Design review of a nanobody against a Gordonia DUF3263 protein

The target is a DUF3263 domain-containing protein from Gordonia, and the sequence used may be a single domain of it. Its site is mostly helical, combining an arginine-rich stretch that carries a tryptophan and a methionine with a loop and helix earlier in the chain.

Target sequence: MAINSKQQEMLQFETSWYSLGGGSSRQIIEQFGLSDRDFFSEVDRLVDTDPPEALSRAELRRMREVIRRRLWMAR

Starting nanobody (VHH): QLQLVESGGGLVQAGGSMRLSCAASGSISGYVMGWHRQAPGKQRELVAAIRDDSTFYDDSVKGRFTISRDNTKNTVYLQMNSLKVEDTAVYYCARLNPDDPGIFDYWGQGTQVTVSS

Folding the sequences together gives this model.
């Protein structure tokens, strides 16, 4: 299933920001108009189905862990 | 203006235990508080966080570290068991920014934890 341009931008954003905590809520609202809950839920799904090819297995594990943390924070 | 002061760090042998404390100058009730660590040459990373009775742990410390808090003392604790050399770092206490939950807004000065083999 092809991902659309917004989904690609979301994935690229998180690829750039996971190592620094996942990106601020303000950045995410400003760039995507999404709450943390909606943003990180979608990126979580995207990483499962279309993992970034540029990231190693270890980097993907760290990215997934940051996503889980941000979803925990968003509750 | 919240101040956070960490204590309890020091030298410990691998397999040992250590308890860190973070004293806050004001109420921490209702806030997300976190323990971060930074090893030499590495980025600072969150190891544990707590909000009320809900906790979060990094996979590298699950089952070994326990975060807890005492709201009457405005203090957060990190009980560290089964310590490994890779746990060597400066440990920082921080509060999550309630207005921008992607960022921690108050940080302590840090306490050094050194685990020797």
């Amino acid at each position: 299933m092809a991902i659309n341009s917004k989904q690609q931008e979301m994935l690229q954003f998180e690829t750039s920001w996971y190592s620094l905590g996942g990106g601020s809520s303000r950045q995410i609202i400003e760039q995507f108009g999404l709450s943390d809950r909606d943003f990180f839920s979608e990126v979580d799904r995207l990483v499962d189905t279309d993992p970034p090819e540029a990231l190693s297995r270890a980097e993907l594990r760290r990215m997934r862990e940051v996503i889980r943390r941000r979803l925990w924070m968003a509750r | 203006q919240l101040q956070l002061v960490e204590s309890g760090g020091g030298l410990v042998q691998a397999g040992g235990s250590m308890r860190l404390s973070c004293a806050a100058s004001g109420s921490i009730s209702g806030y997300v508080m976190g323990w971060h660590r930074q090893a030499p040459g590495k980025q600072r990373e969150l190891v544990a966080a707590i909000r009320d009775d809900s906790t979060f742990y990094d996979d590298s410390v699950k089952g070994r570290f326990t975060i807890s808090r005492d709201n009457t003392k405005n203090t957060v604790y990190l009980q560290m068991n089964s310590l490994k050399v890779e746990d060597t770092a400066v440990y920082y206490c921080a509060r999550l920014n309630p207005d921008d939950p992607g960022i921690f807004d108050y940080w302590g000065q840090g306490t050094q934890v050194t685990v020797s083999s």

All structures and outcomes here are computed, and none has been checked by experiment. Numbering runs sequentially along each chain and follows no antibody scheme.

In the starting model, the binder's Val32, Ala49 and Phe56 gather around target Trp72, while its Leu96 and Phe104 rest on target Met73. Each step alters the binder, beginning from the incumbent, the best design so far, and is judged against it.

1. Valine 32 to leucine changes a CDR1 residue that lies against target Trp72. The variant ranks lower, and valine stays. The calculation cannot place this binder reliably, so its contacts are unknown. One possibility is that the longer leucine does not fit the space beside the tryptophan.

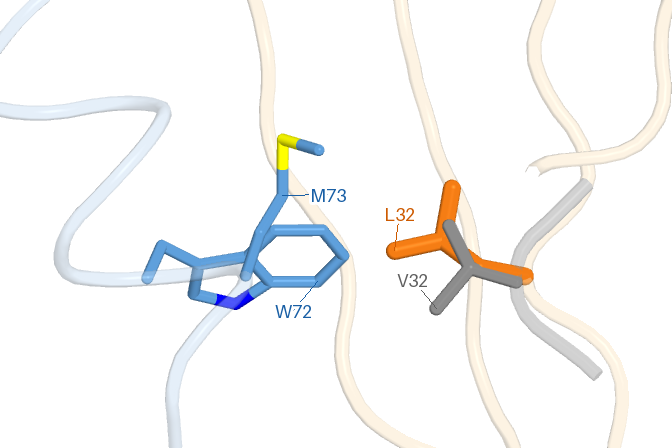
Valine 32 to leucine, with the old side chain in gray, the new one in orange, and target Trp72 and Met73 in blue. Each close-up shows one of several predicted models, with close polar atoms joined by dashes; the text follows the consensus of the predictions, so the two can differ.

2. Alanine 49 to serine in CDR2 comes together with aspartate 99 to tyrosine in CDR3. The alanine sits against target Trp72, and the aspartate has no consistent partner on the target. Predicted affinity increases, and both substitutions enter the incumbent. Ser49 keeps the tryptophan contact, while Tyr99 likewise finds no steady partner. Nearby, the backbone of binder Pro101 gains hydrogen bonds to target Ser25 and Arg70. CDR3 may be settling into a better position, but neither substitution can be credited alone.

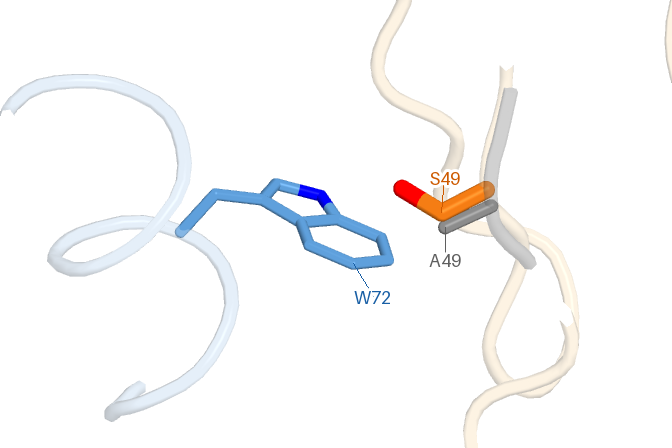
Alanine 49 to serine, shown beside target Trp72.

3. Phenylalanine 56 to leucine replaces a CDR2 ring that spans target Arg68, Arg69 and Trp72. The modelled interaction gets weaker, and the incumbent stands. Leucine still reaches Arg69 and Trp72 but no longer lies against Arg68, which picks up a hydrogen bond with the backbone of binder Tyr57. A flat ring probably covers the long arginine side chains better than a smaller, branched group does.

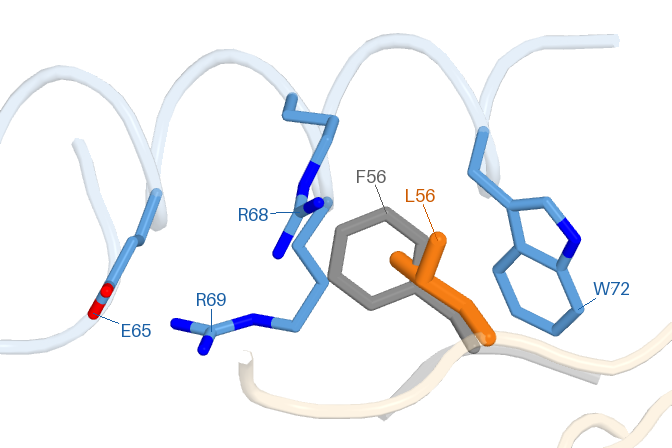
Phenylalanine 56 to leucine, with target Glu65, Arg68, Arg69 and Trp72.

4. Serine 54 to arginine alters a CDR2 residue that touches target Trp72 and hydrogen-bonds to both it and target Arg75. This variant scores far below the incumbent and is dropped. No dependable arrangement of the complex emerges. A long, positive side chain plausibly crowds the tryptophan and is repelled by the target's arginines.

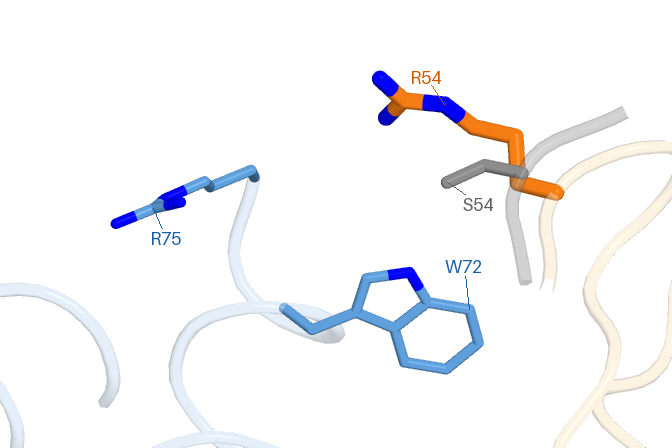
Serine 54 to arginine, near target Trp72 and Arg75.

5. Proline 101 to tyrosine changes a CDR3 residue whose backbone hydrogen-bonds to target Ser25 and Arg70. The calculation favors the substitution, and it is carried forward. Tyr101 preserves those bonds and also rests against target Met73. The gain likely comes from laying an aromatic side chain on a nonpolar surface without disturbing the existing backbone pairing.

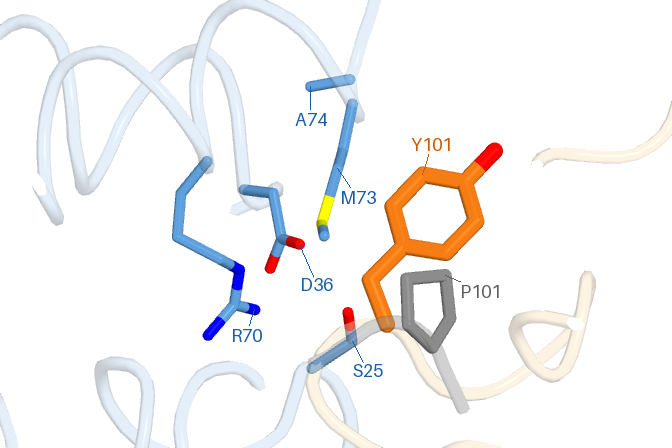
Proline 101 to tyrosine, among target Ser25, Asp36, Arg70, Met73 and Ala74.

6. Serine 54 to leucine is paired with threonine 55 to methionine, both in CDR2. In the incumbent, the serine lies against target Trp72 and hydrogen-bonds to it, while the threonine only grazes it. Predicted affinity decreases sharply, and neither substitution is kept. Leu54 touches the tryptophan without the hydrogen bond, and Met55 remains marginal. Binder Arg51 also loses its packing and its hydrogen bond with Trp72. Together with step 4, this suggests that position 54 suits a small polar residue, although the methionine may share the blame.

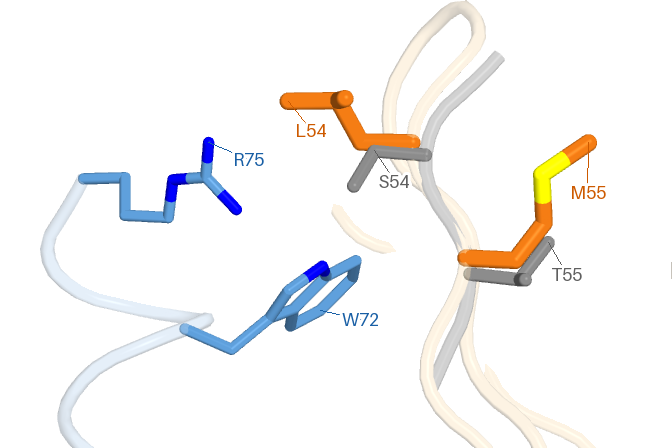
Serine 54 to leucine and threonine 55 to methionine, with target Trp72 and Arg75.

7. Isoleucine 50 to leucine in CDR2 accompanies aspartate 100 to glutamate in CDR3. The isoleucine hardly meets target Trp72, whereas the aspartate hydrogen-bonds to target Ser24 and to the backbone of target Ser25 and Arg26. The pair ranks much lower and is set aside. Leu50 is just as peripheral. Glu100 keeps the Ser24 bond and leans on Ser24 and Arg26, but the bonds to the target backbone disappear. A salt bridge appearing between binder Glu45 and target Arg62 does not make up the difference. Glutamate's extra carbon probably pushes the carboxylate out of position, though this step does not separate the two substitutions.

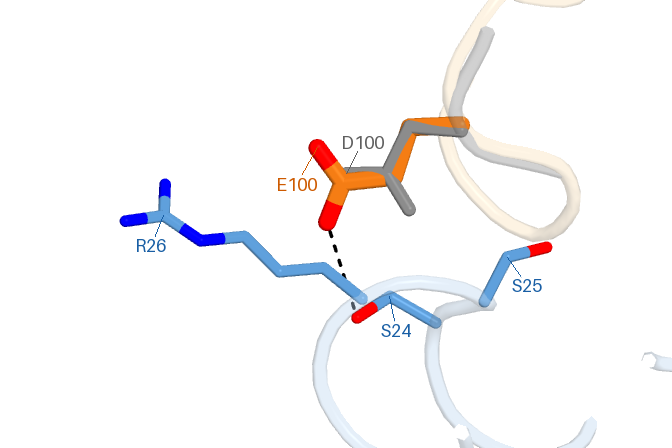
Aspartate 100 to glutamate, beside target Ser24, Ser25 and Arg26.

8. Arginine 51 to tyrosine replaces a CDR2 residue that lies along target Trp72 and hydrogen-bonds to the backbone of target Trp72, Met73 and Arg75. It is strongly disfavored by the calculation, so arginine remains. The variant's placement is too uncertain to read contacts from. Arginine can donate hydrogen bonds to several carbonyl oxygens at the end of a helix, a role that tyrosine presumably cannot fill.

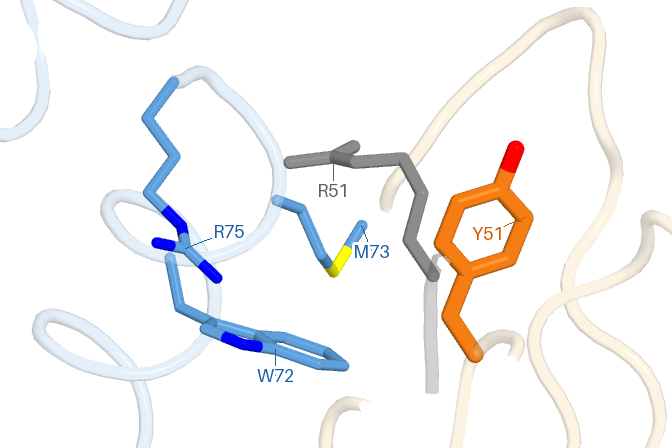
Arginine 51 to tyrosine, with target Trp72, Met73 and Arg75.

9. Arginine 51 to lysine puts a different positive group at the position that grips the backbone of target Trp72, Met73 and Arg75. The modelled interaction becomes much weaker, leaving the incumbent unchanged. Lysine still touches Trp72 but makes none of the backbone hydrogen bonds. Charge alone therefore seems insufficient, and the reach and flat shape of arginine's guanidinium group are the likely requirement.

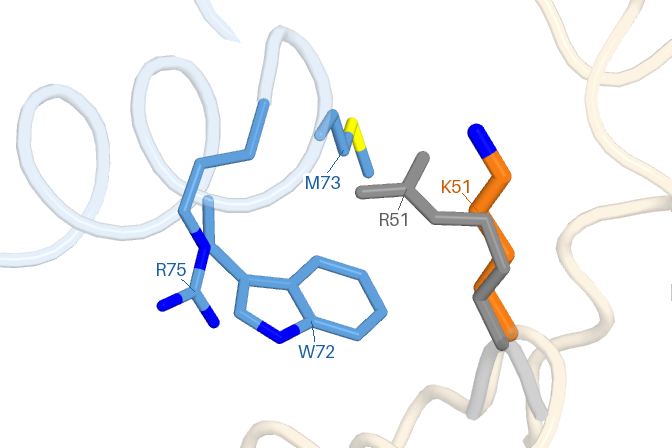
Arginine 51 to lysine, next to target Trp72, Met73 and Arg75.

10. Aspartate 100 to phenylalanine exchanges the CDR3 residue bonded to target Ser24 and the backbone of target Ser25 and Arg26. Predicted affinity falls steeply, and aspartate is retained. The model settles on no trustworthy binding mode. Phenylalanine has no side-chain oxygen to accept hydrogen bonds from backbone amides, so the result fits the inference from step 7 that this spot needs a precisely placed acceptor.

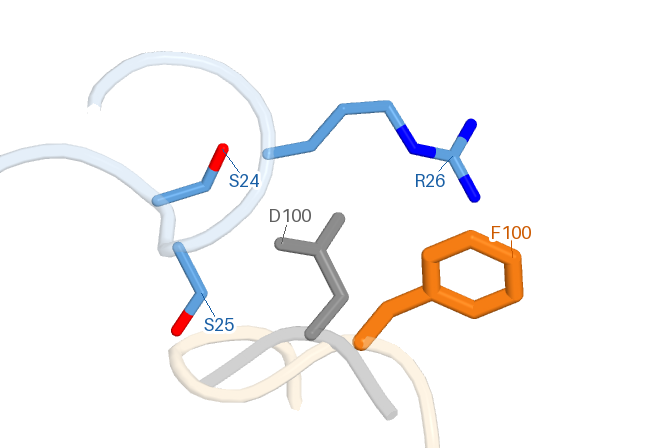
Aspartate 100 to phenylalanine, laid onto the earlier design's pose, with target Ser24, Ser25 and Arg26.

11. Leucine 96 to arginine changes a CDR3 residue that rests on target Met73. The variant ranks far lower and is not carried forward. Its position on the target is unresolved, so any explanation is tentative. The added positive charge would lie near the target's arginine-rich helix, which makes repulsion a reasonable guess.

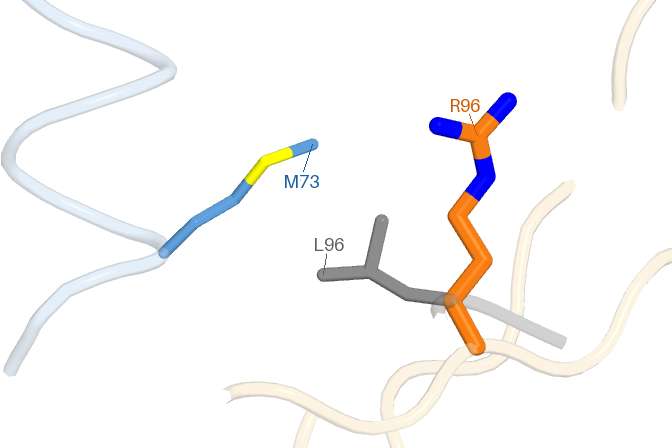
Leucine 96 to arginine, superimposed on the earlier design's pose beside target Met73.

12. Phenylalanine 104 to methionine alters a CDR3 residue that by now only brushes target Met73. The result scores below the incumbent, and phenylalanine stays. Met104 has no persistent contact with the target. So faint a lost contact explains little, and the ring may instead help to support the shape of CDR3.

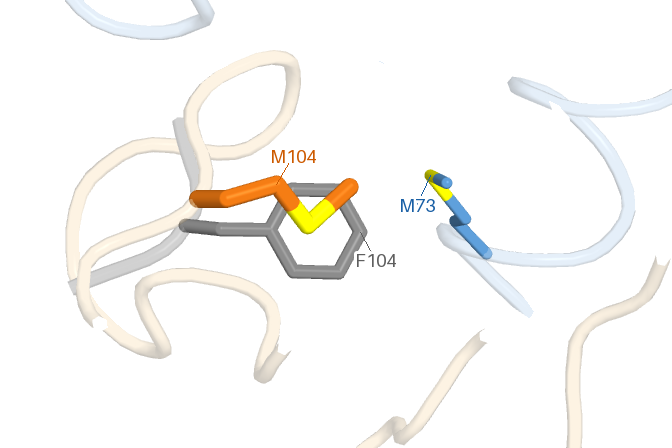
Phenylalanine 104 to methionine, shown with target Met73.

13. Phenylalanine 56 to tryptophan enlarges the ring that lies across target Arg68, Arg69 and Trp72. The calculation disfavors it by a wide margin, and the incumbent holds. Like leucine in step 3, Trp56 keeps Arg69 and Trp72 but loses Arg68. Binder Arg51 also stops packing against Trp72. Elsewhere, binder Glu45 gains a salt bridge to target Arg62, and binder Asp100 gains packing and a hydrogen bond with target Ser25. Since a smaller and a larger residue both rank lower, phenylalanine appears to match the shape of this surface.

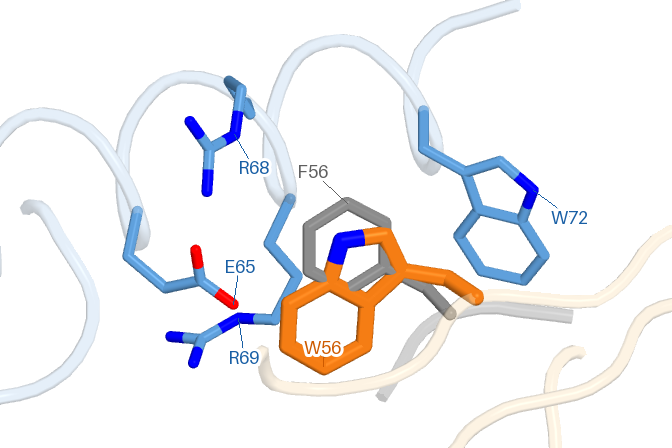
Phenylalanine 56 to tryptophan, among target Glu65, Arg68, Arg69 and Trp72.

14. Isoleucine 50 to glutamine is combined with arginine 51 to lysine. The isoleucine skims target Trp72, while the arginine lies against it and bonds to the backbone of target Trp72, Met73 and Arg75. Predicted affinity decreases greatly, and both substitutions are discarded. Gln50 and Lys51 each make only glancing contact with Trp72, and the backbone bonds are gone, although binder Asp100 gains packing against target Ser25. Lysine alone carries a large penalty in step 9, so it could account for this result, and glutamine's own effect is unknown.

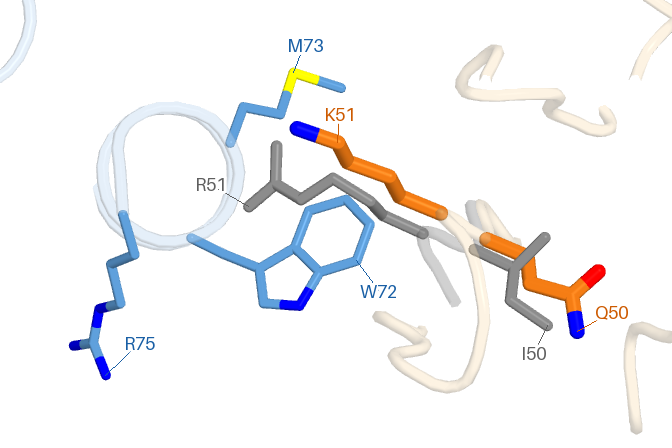
Arginine 51 to lysine and isoleucine 50 to glutamine, with target Trp72, Met73 and Arg75.

15. Serine 49 to phenylalanine changes the residue introduced in step 2, which sits against target Trp72. The modelled interaction gets far weaker, so serine is kept. Phe49 touches more of the target, reaching Arg69 and Met73 as well as Trp72, but binder Arg51 loses its packing on the tryptophan. The ring probably disturbs its neighbours in a space that accommodates alanine or serine. Broader contact by one residue need not improve the interface as a whole.

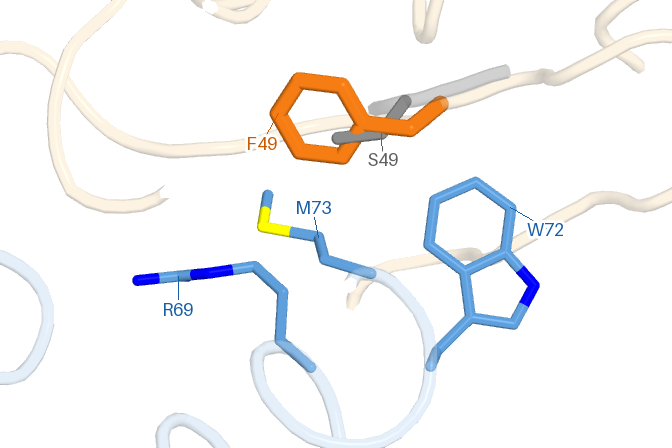
Serine 49 to phenylalanine, beside target Arg69, Trp72 and Met73.

16. Leucine 96 to glutamate places an acid at the CDR3 position that rests on target Met73. The variant scores above the incumbent and replaces it. Glu96 keeps the methionine contact and adds a salt bridge to target Arg69. Binder Ser49 now hydrogen-bonds to that same arginine, and binder Val32 and Arg51 both gain contact with Met73. Glutamate's carbon chain seems to stand in for leucine while its carboxylate pairs with a nearby positive charge. The opposite outcome for arginine in step 11 supports this electrostatic reading.

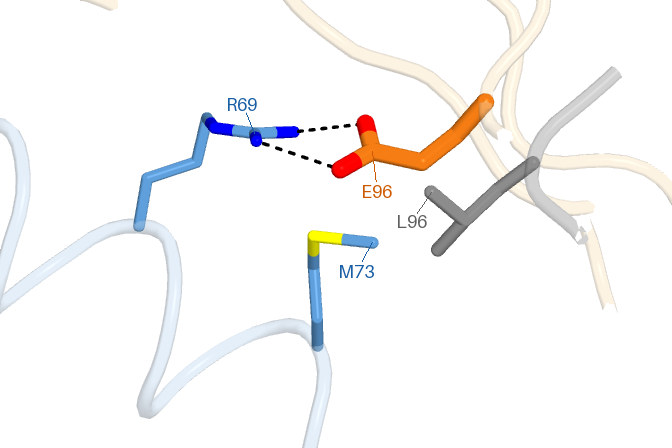
Leucine 96 to glutamate, with target Arg69 and Met73.

The best design overall is the one from step 16. It carries alanine 49 to serine, leucine 96 to glutamate, aspartate 99 to tyrosine and proline 101 to tyrosine. It ranks far higher than the starting nanobody, and its interface is predicted with confidence.

Final sequence: QLQLVESGGGLVQAGGSMRLSCAASGSISGYVMGWHRQAPGKQRELVASIRDDSTFYDDSVKGRFTISRDNTKNTVYLQMNSLKVEDTAVYYCARENPYDYGIFDYWGQGTQVTVSS

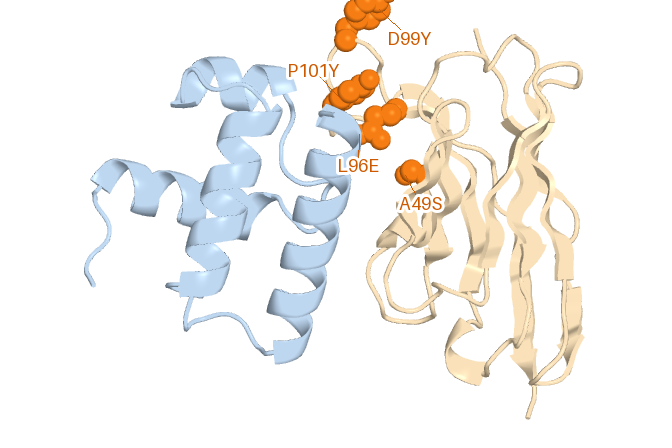
The whole final complex, with the target in pale blue, the binder in pale orange and the side chains that differ from the start as orange spheres.

The predictions favor a binder that fits closely around target Trp72 and Met73. On the binder, that means valine at 32, a small residue at 49, a small hydrogen-bonding serine at 54, phenylalanine at 56 and tyrosine at 101. They also favor two polar anchors on the target's backbone: binder Arg51 at target Trp72 and Met73, and binder Asp100 at target Ser25 and Arg26, reinforced by the backbone of binder residue 101. Glutamate is preferred at binder position 96, where it joins Ser49 in holding target Arg69. Binder Phe104 is preferred to methionine despite its slight contact, while the separate value of binder Tyr99 remains unknown.

The calculation disfavors extra bulk at binder positions 32, 49, 54 and 56, as well as leucine in place of the ring at 56. It also disfavors arginine at 54 or 96, facing an already positive surface. Even conservative replacements of the anchors look costly in the models: lysine at 51 on its own, and glutamate at 100 in the one pairing tried.